# Fitting a nanobody to an ArsR-type domain

A methionine sits on a helix of this bacterial HTH arsR-type domain-containing protein, offering a flexible, oily side chain right beside a charged arginine. Together with a second helical stretch and some nearby loop and strand residues, it made up the site for a nanobody (VHH) design.

The target sequence: MDAIQTVKALGALAHETRLSVFRMLVQAGPEGLTPGVIAETLEMPAPPLSFHLKELTQAGLIVARPEGRKIHYSANFTAMNELVGYLTENCCGGQACEVDAAGAACC

The starting nanobody: QLQLVESGGGLVQAGGSMRLSCAASGTISNYLMGWHRQAPGKQRELVAKIAFDYTSYDDSVKGRFTISRDNTKNTVYLQMNSLKVEDTAVYYCAAYDLIYGDLDYWGQGTQVTVSS

Here is the predicted structure of the unmutated complex.
Amino acid sequence: MDAIQTVKALGALAHETRLSVFRMLVQAGPEGLTPGVIAETLEMPAPPLSFHLKELTQAGLIVARPEGRKIHYSANFTAMNELVGYLTENCCGGQACEVDAAGAACC
Amino acid sequence: QLQLVESGGGLVQAGGSMRLSCAASGTISNYLMGWHRQAPGKQRELVAKIAFDYTSYDDSVKGRFTISRDNTKNTVYLQMNSLKVEDTAVYYCAAYDLIYGDLDYWGQGTQVTVSS
């Protein structure tokens, strides 16, 4: 994942609803969820949700998969791991950026 | 078939606290779990729900009630603090299957009575 892709992903996640949808899909795993289940869980109408699903899909953060007569959305786990990796790579001049239990950063 | 059994209801004074439990007969990790309540003469209303780590509350209970779950015990909790007389109702546990999306399961309810 390069800087342009990273900015696009962060821009898509910079919304309370889209962040909630993304985290929900991460936790649902590879099976994913239907738009109906997502809408019921978040208590929102279908048109606003469809817009948010489109934004997340265009950013490469989620993928749509037909499954019978329904569409399932799942998190793009490769993209998720690459996003986190990009944000944390080369910390402090080339070390991994980790925070231990005492709150100490790699720097 | 998922079976749900509520417990922990009873009589409590206004300002008091109470914890409800909902024991499920099977794994709950892939369910939207919720607490609903029905006061006398009122329609049943959603109080709180939890799916994965996402939680949502009715405005009337925000800051006073907390939903949580223990997937290892297949149990959902509702911690109710700063109870008011208007919280008096029968409280129902409910489950909605997040994977298949079409099934609702309901408990039989537990009475909560808040006295002044």
């Amino acid at each position: 994942m390069d800087a342009i892709q990273t900015v696009k992903a962060l821009g898509a996640l910079a919304h309370e609803t889209r962040l909630s949808v993304f985290r929900m899909l991460v936790q649902a795993g590879p099976e994913g969820l239907t738009p109906g289940v997502i809408a019921e869980t978040l208590e929102m109408p279908a048109p606003p949700l469809s817009f948010h699903l489109k934004e997340l899909t265009q950013a490469g953060l989620i993928v749509a998969r037909p499954e019978g007569r329904k569409i399932h959305y799942s998190a793009n786990f490769t993209a998720m791991n690459e996003l986190v990796g990009y944000l944390t790579e080369n910390c402090c001049g080339g070390q991994a950026c980790e925070v231990d239990a005492a709150g100490a950063a790699c720097c | 078939q998922l079976q749900l059994v509520e417990s922990g209801g009873g009589l409590v004074q206004a300002g008091g606290s109470m914890r409800l439990s909902c024991a499920a007969s099977g794994t709950i990790s892939n369910y939207l779990m919720g607490w609903h309540r029905q006061a006398p003469g009122k329609q049943r209303e959603l109080v709180a729900k939890i799916a994965f780590d996402y939680t949502s509350y009715d405005d009337s209970v925000k800051g006073r009630f907390t939903i949580s779950r223990d997937n290892t015990k297949n149990t959902v909790y509702l911690q109710m603090n700063s109870l008011k007389v208007e919280d008096t109702a029968v409280y129902y546990c409910a489950a909605y299957d997040l994977i298949y999306g079409d099934l609702d399961y309901w408990g039989q309810g537990t009475q909560v009575t808040v006295s002044s």

All structures and effects on binding described here were computed predictions, not measurements. Residues are numbered sequentially along each chain, with no antibody numbering scheme. In each round, a script made one or more substitutions in the best design so far, called the reference.

At the start, most contacts came from the nanobody's second binding loop, CDR2. Its F52 lay against target M24, Q27 and A28, its D53 paired with target R23, and its Y54 rested on target T41 and L42. Binder K49 and S56 both reached target E43, while L98 in CDR3 touched target V37.

## Position 56 and the acidic patch

In round 1, S56T weakened predicted binding to the target. The binder's serine had made a hydrogen bond to target E43. Threonine keeps the hydroxyl and adds a methyl group, but this variant could not be placed reliably on the target, so there were no new contacts to explain the loss. The starting design remained the reference.

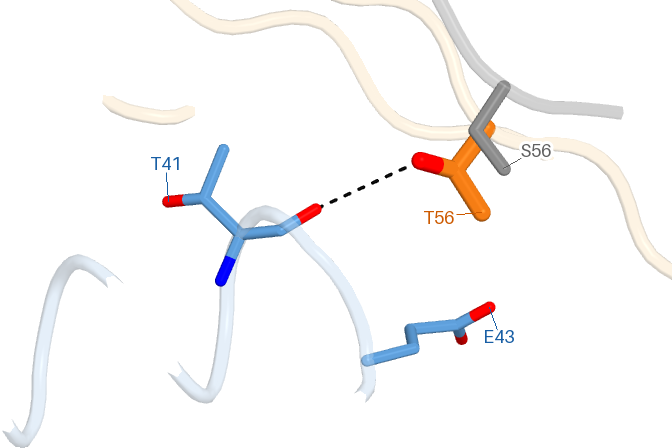
S56T beside target T41 and E43, with the old side chain in gray, the new one in orange and target residues in blue. Here and below, any dashes link polar atoms that lie close in one sampled model; some don't hold up in repeat predictions, and the text doesn't count them.

Round 2 tried S56R, and modelled binding was better than that of the reference. The hydrogen bond to target E43 became a salt bridge, with the arginine also lying against the glutamate. In this design, a long, positive side chain next to an acid apparently outweighed the loss of a hydrogen bond from binder K49 to the backbone of target T41. S56R was carried forward.

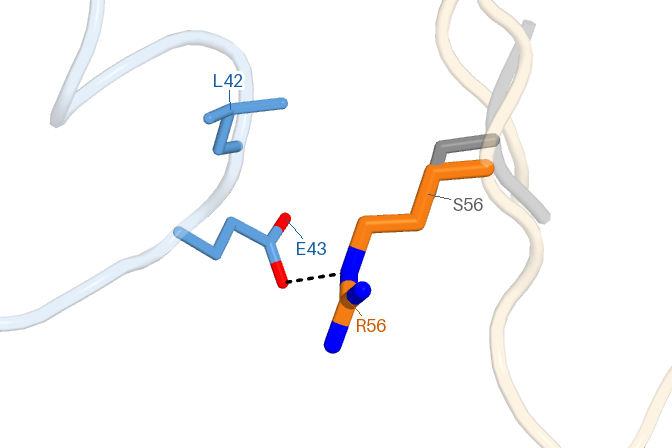
S56R with target L42 and E43.

## CDR2 along the methionine's helix

The short version for Y54W, in round 3: likely far worse binding. In the reference, the tyrosine spanned target S20, M24, T41 and L42. With tryptophan there, no dependable model of the complex emerged. The larger ring may have been hard to accommodate in the loop as it then stood, and it was not kept.

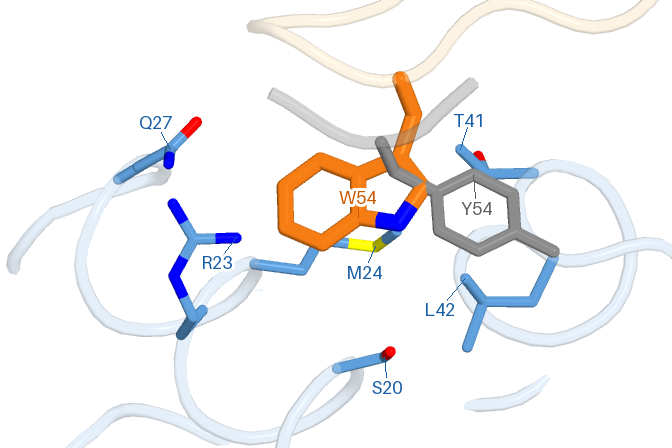
Y54W among target S20, R23, M24, Q27, T41 and L42.

In round 4, F52Y left predicted binding about unchanged. Tyrosine covered the same target residues as phenylalanine (M24, Q27 and A28), suggesting that the shared ring did the work. Binder K49 regained its bond to the target T41 backbone and binder Y96 met target E40, but neither brought a clear benefit. The reference stayed as it was.

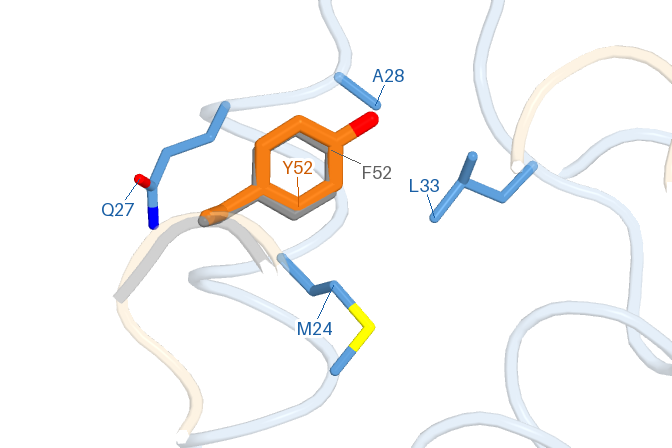
F52Y against target M24, Q27, A28 and L33.

After D53E in round 5, computed binding was far worse than that of the reference. The aspartate had held a salt bridge with target R23 and hydrogen bonds with target Q27. Glutamate carries the same charge one carbon farther out, which may have suited the surrounding loop poorly, although the variant gave no reliable structure to check. It was set aside.

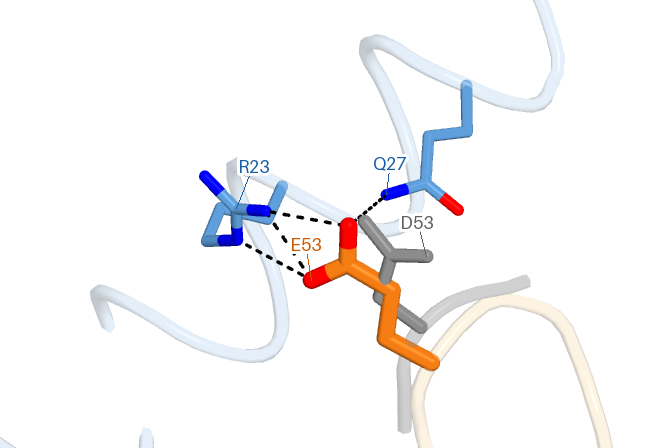
D53E near target R23 and Q27.

Round 6 combined F52Y, D53E and Y54W, and the verdict was likely better binding. Binder Y52 extended its packing to target L33, E53 kept the salt bridge with target R23, and W54 lay across target S20, R23, M24 and L42. Elsewhere, binder N30 gained a hydrogen bond to the backbone of target A28, while binder L32 left target T41 and binder K49 lost contacts with target E40 and E43.

All three substitutions entered the reference. Taken singly, one had been neutral and two very damaging, so their effects depended on one another. Plausibly these adjacent residues settled into a shared arrangement that none could reach alone.

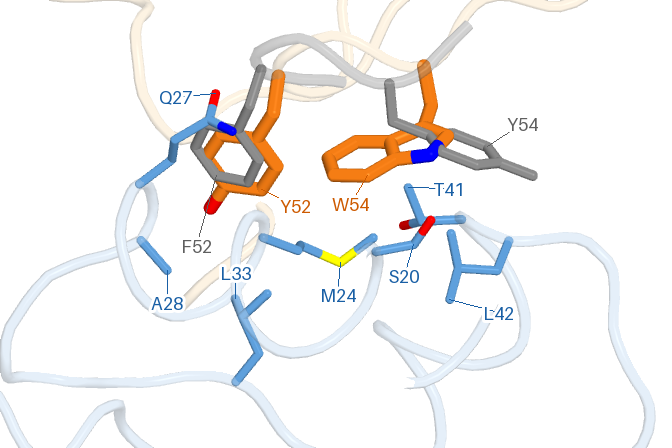
Y54W and F52Y with target S20, M24, Q27, A28, L33, T41 and L42.

In round 7, the reversion E53D greatly weakened modelled binding. Aspartate still paired with target R23 and even added a hydrogen bond to target Q27, while binder K49 picked up target E43. However, binder N30 lost target A28 and binder Y52 lost target L33. The shorter acid may have shifted the nanobody in order to reach its partner. E53 stayed: the preferred length had switched with its neighbours.

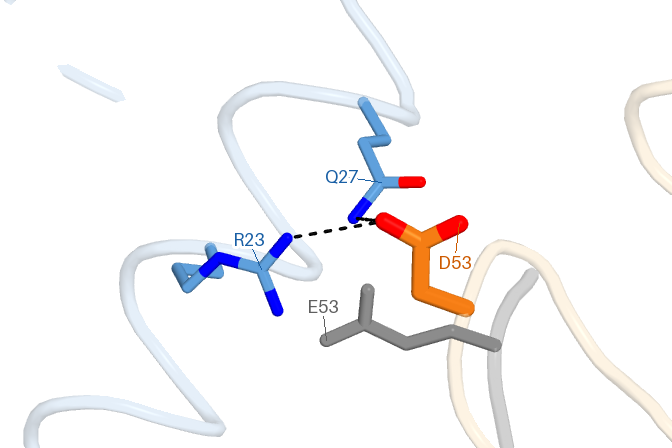
E53D beside target R23 and Q27.

With Y52F, Y96R and D104E together in round 8, predicted binding was worse than that of the reference. Binder F52 kept the tyrosine's packing partners, R96 formed a salt bridge with target E40, and position 104 made no lasting contact before or after. Binder Y100 reached target E31, but the bond from binder N30 to target A28 disappeared. The set was dropped, and no single member could be blamed.

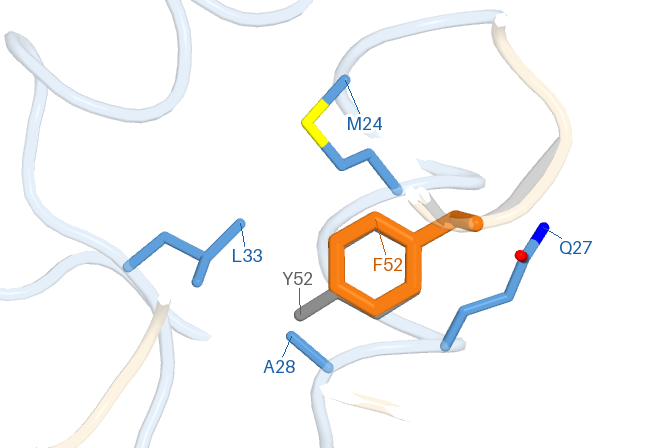
Y52F against target M24, Q27, A28 and L33.

## CDR3 and CDR1 around the target's loop

The short version for G101E, in round 9: likely better binding. Glycine, with no side chain, had made no steady contact. Glutamate hydrogen-bonded to target T34, rested against T34 and V37, and formed a salt bridge with target K70. The gain probably came from using both its carbon stem and its charged tip, at no cost to existing contacts. G101E joined the reference.

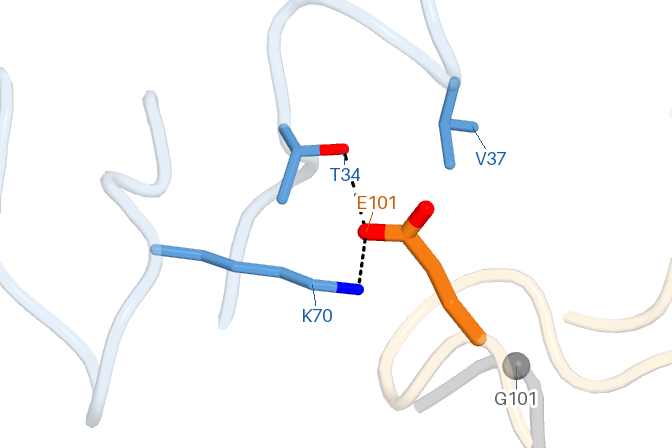
G101E with target T34, V37 and K70.

Round 10 brought L98W, I99W and E101Y, which sharply weakened predicted binding. The residues they replaced had touched target V37, target E31 and the target's T34, V37 and K70 patch, respectively. Three bulky rings may have crowded the interface, and the charge facing K70 was gone too. With no trustworthy placement for the variant, these causes could not be separated, and none of the substitutions was kept.

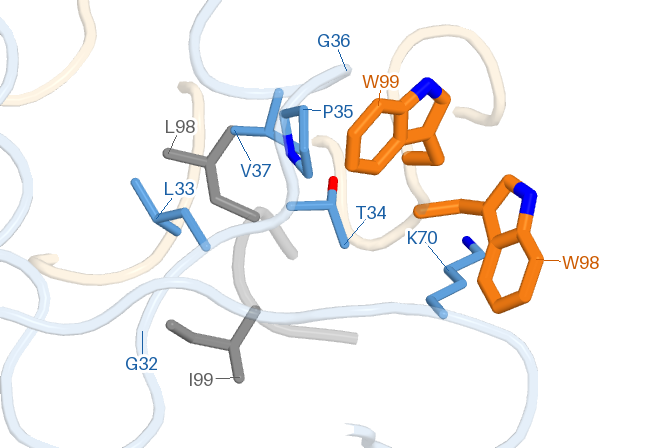
I99W and L98W laid onto the earlier design's pose, near target G32 through V37 and K70.

After N30F in round 11, computed binding fell far below that of the reference. This CDR1 asparagine had nestled against target A28 and hydrogen-bonded to its backbone. Phenylalanine is larger and its side chain cannot make that bond, either of which might explain why the complex became uncertain. N30 was retained.

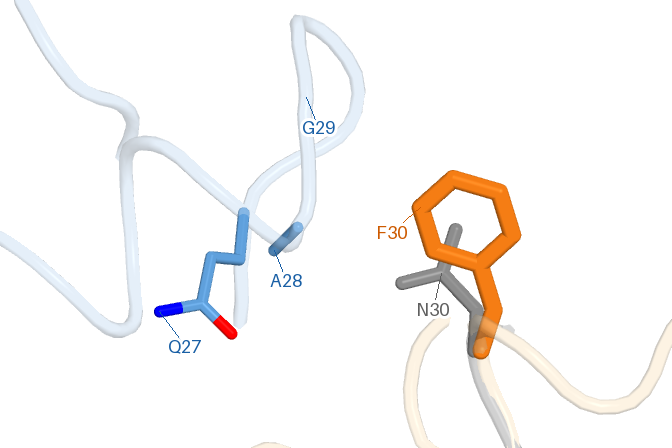
N30F beside target Q27, A28 and G29.

For I99Y in round 12, the outlook was likely much worse binding. The tyrosine kept contact with target E31, added target H72 and hydrogen-bonded to target E67, while binder K49 gained contacts with target E40 and E43. Yet binder N30, Y52 and W54 lost their holds on target A28, L33 and T41, respectively. Local gains seem to have cost the fit elsewhere, and I99 stayed.

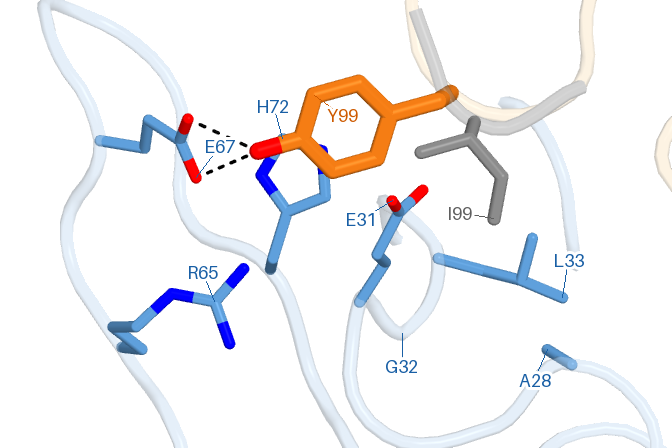
I99Y with target residues including E31, L33, E67 and H72.

In round 13, L98I greatly weakened modelled binding. Isoleucine is the same size as leucine but branches nearer the backbone, and here it touched target L33 as well as V37. The rest of the interface showed the same gains and losses as in round 12, suggesting that even a small change of shape in CDR3 could shift the whole nanobody. The reference kept L98.

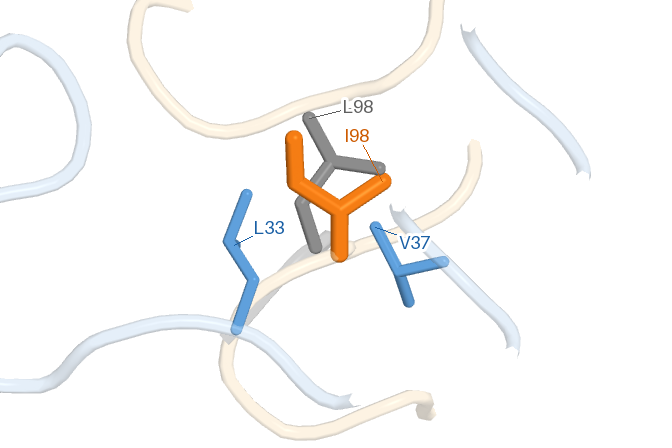
L98I against target L33 and V37.

## The charged and aromatic side chains of CDR2

Predicted binding after E53A, in round 14, was far worse than that of the reference. The glutamate had been pairing with target R23 and hydrogen-bonding to target Q27. Alanine can do neither, and the variant found no convincing position on the target. This supported a need for an acid there, and E53 remained.

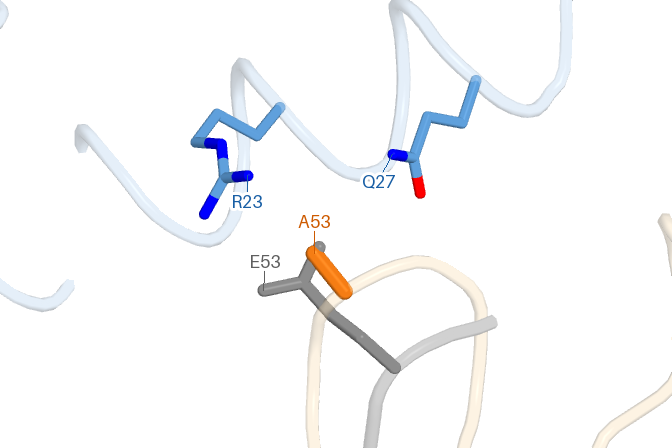
E53A near target R23 and Q27.

The short version for W54Q, in round 15: likely far worse binding. Tryptophan had covered target S20, R23, M24, T41 and L42, bridging both helical stretches. A smaller, polar glutamine probably could not replace that broad surface over methionine and leucine, though its model was too uncertain to show this. W54 was kept.

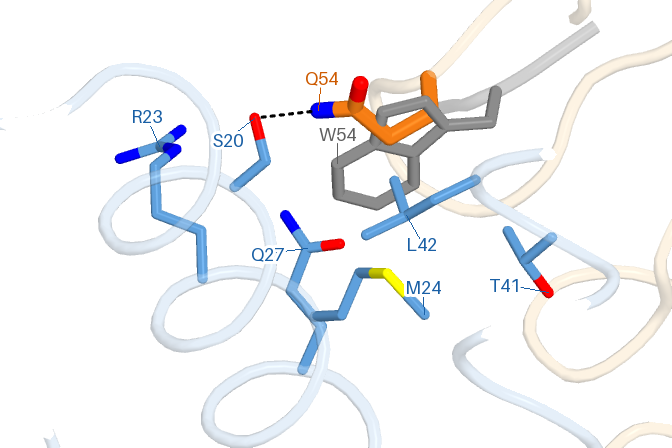
W54Q among target S20, R23, M24, Q27, T41 and L42.

In round 16, R56T left computed binding essentially unchanged. Threonine still lay against target E43, with a hydrogen bond in place of the salt bridge, and binder N30 lost its bond to target A28. The same residue had hurt in round 1, so the remodelled interface may have become less sensitive to this position. With no clear gain, the reference retained R56.

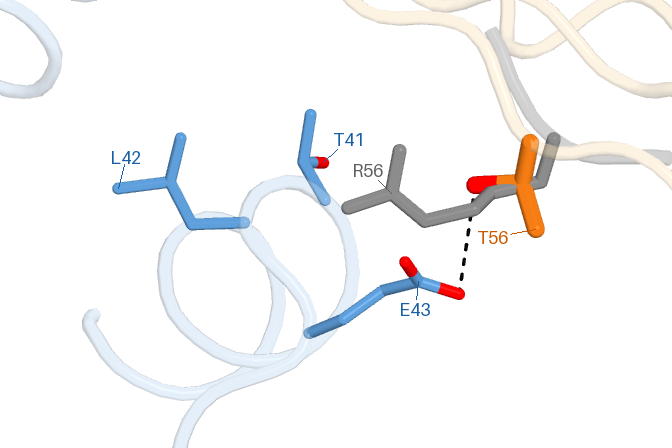
R56T beside target T41, L42 and E43.

## Charges in and around the interface

After L32E in round 17, predicted binding was better than that of the reference. Neither residue at this CDR1 position made a steady contact with the target. The difference appeared at binder R56, which added a salt bridge with target E40 and a hydrogen bond to its backbone. The new acid may have helped to orient nearby positive side chains, but the contacts did not reveal how. L32E was carried forward.

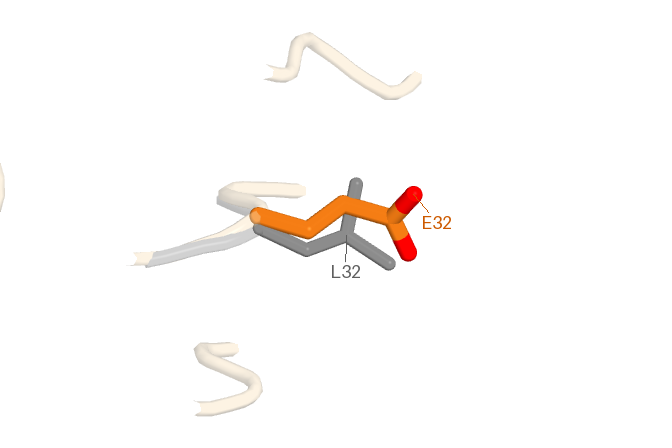
L32E, with no target residue close enough to be drawn.

Round 18 combined Y52F, R56S and E101R, and the verdict was likely far worse binding. Binder F52 kept the same packing partners, but S56 managed only a hydrogen bond to target E43. Binder R101 stayed on target V37 and traded target T34 and K70 for a salt bridge with E40, while binder N30 lost target A28. The altered charge pairings were plausible causes, though none was isolated. The set was discarded.

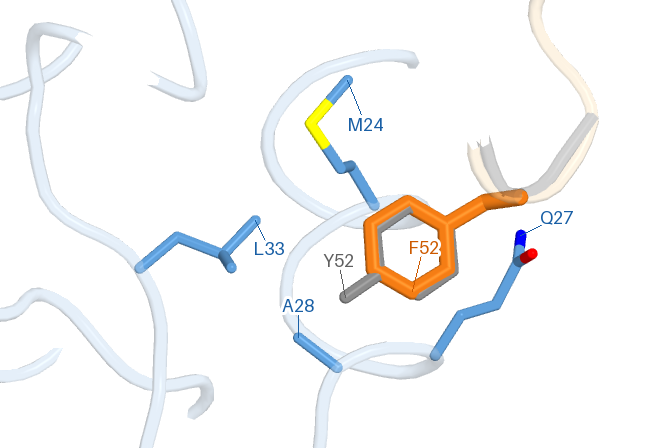
Y52F with target M24, Q27, A28 and L33.

## The interface as a whole

The best design came from round 17 and carried L32E, F52Y, D53E, Y54W, S56R and G101E. Its predicted binding was far better than that of the starting nanobody, and its interface was modelled with confidence.

Its sequence: QLQLVESGGGLVQAGGSMRLSCAASGTISNYEMGWHRQAPGKQRELVAKIAYEWTRYDDSVKGRFTISRDNTKNTVYLQMNSLKVEDTAVYYCAAYDLIYEDLDYWGQGTQVTVSS

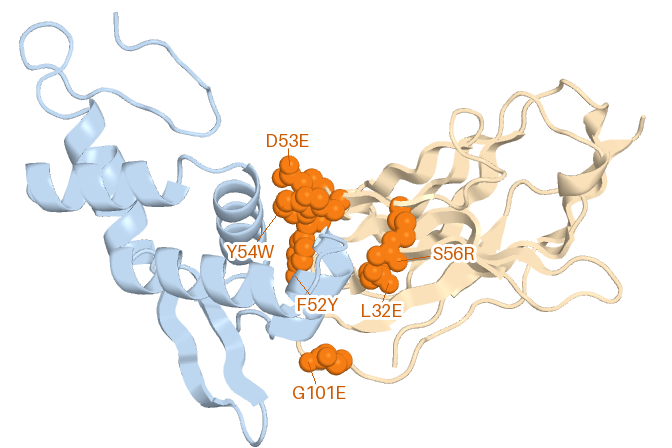
The final complex, with the target in pale blue, the binder in pale orange and side chains that differ from the start as orange spheres.

The predictions favored a CDR2 core of two aromatic rings flanking an acid: binder Y52 over target M24, Q27, A28 and L33, binder E53 paired with target R23, and binder W54 spanning target M24 and L42. These were best treated as a unit, since the longer acid and the larger ring each failed when introduced alone.

Around that core, they favored an acid at binder position 101 facing target T34 and K70, and a small hydrogen-bonding residue at position 30 beside the target A28 backbone. That backbone bond vanished in several poorer variants, but also in a neutral one, so it could not be the whole explanation. Arginine at binder position 56 suited target E40 and E43, although threonine was tolerated in a later design, and glutamate at binder position 32 appeared to help indirectly.

The changes to avoid, by these predictions, were removing the binder's acid at 53 or its ring at 54, putting a bulky ring at 30, and enlarging or reshaping the aliphatic L98 and I99. Extra contacts were no guarantee of better predicted binding, particularly when they came at the expense of the fit around target A28, L33 and T41.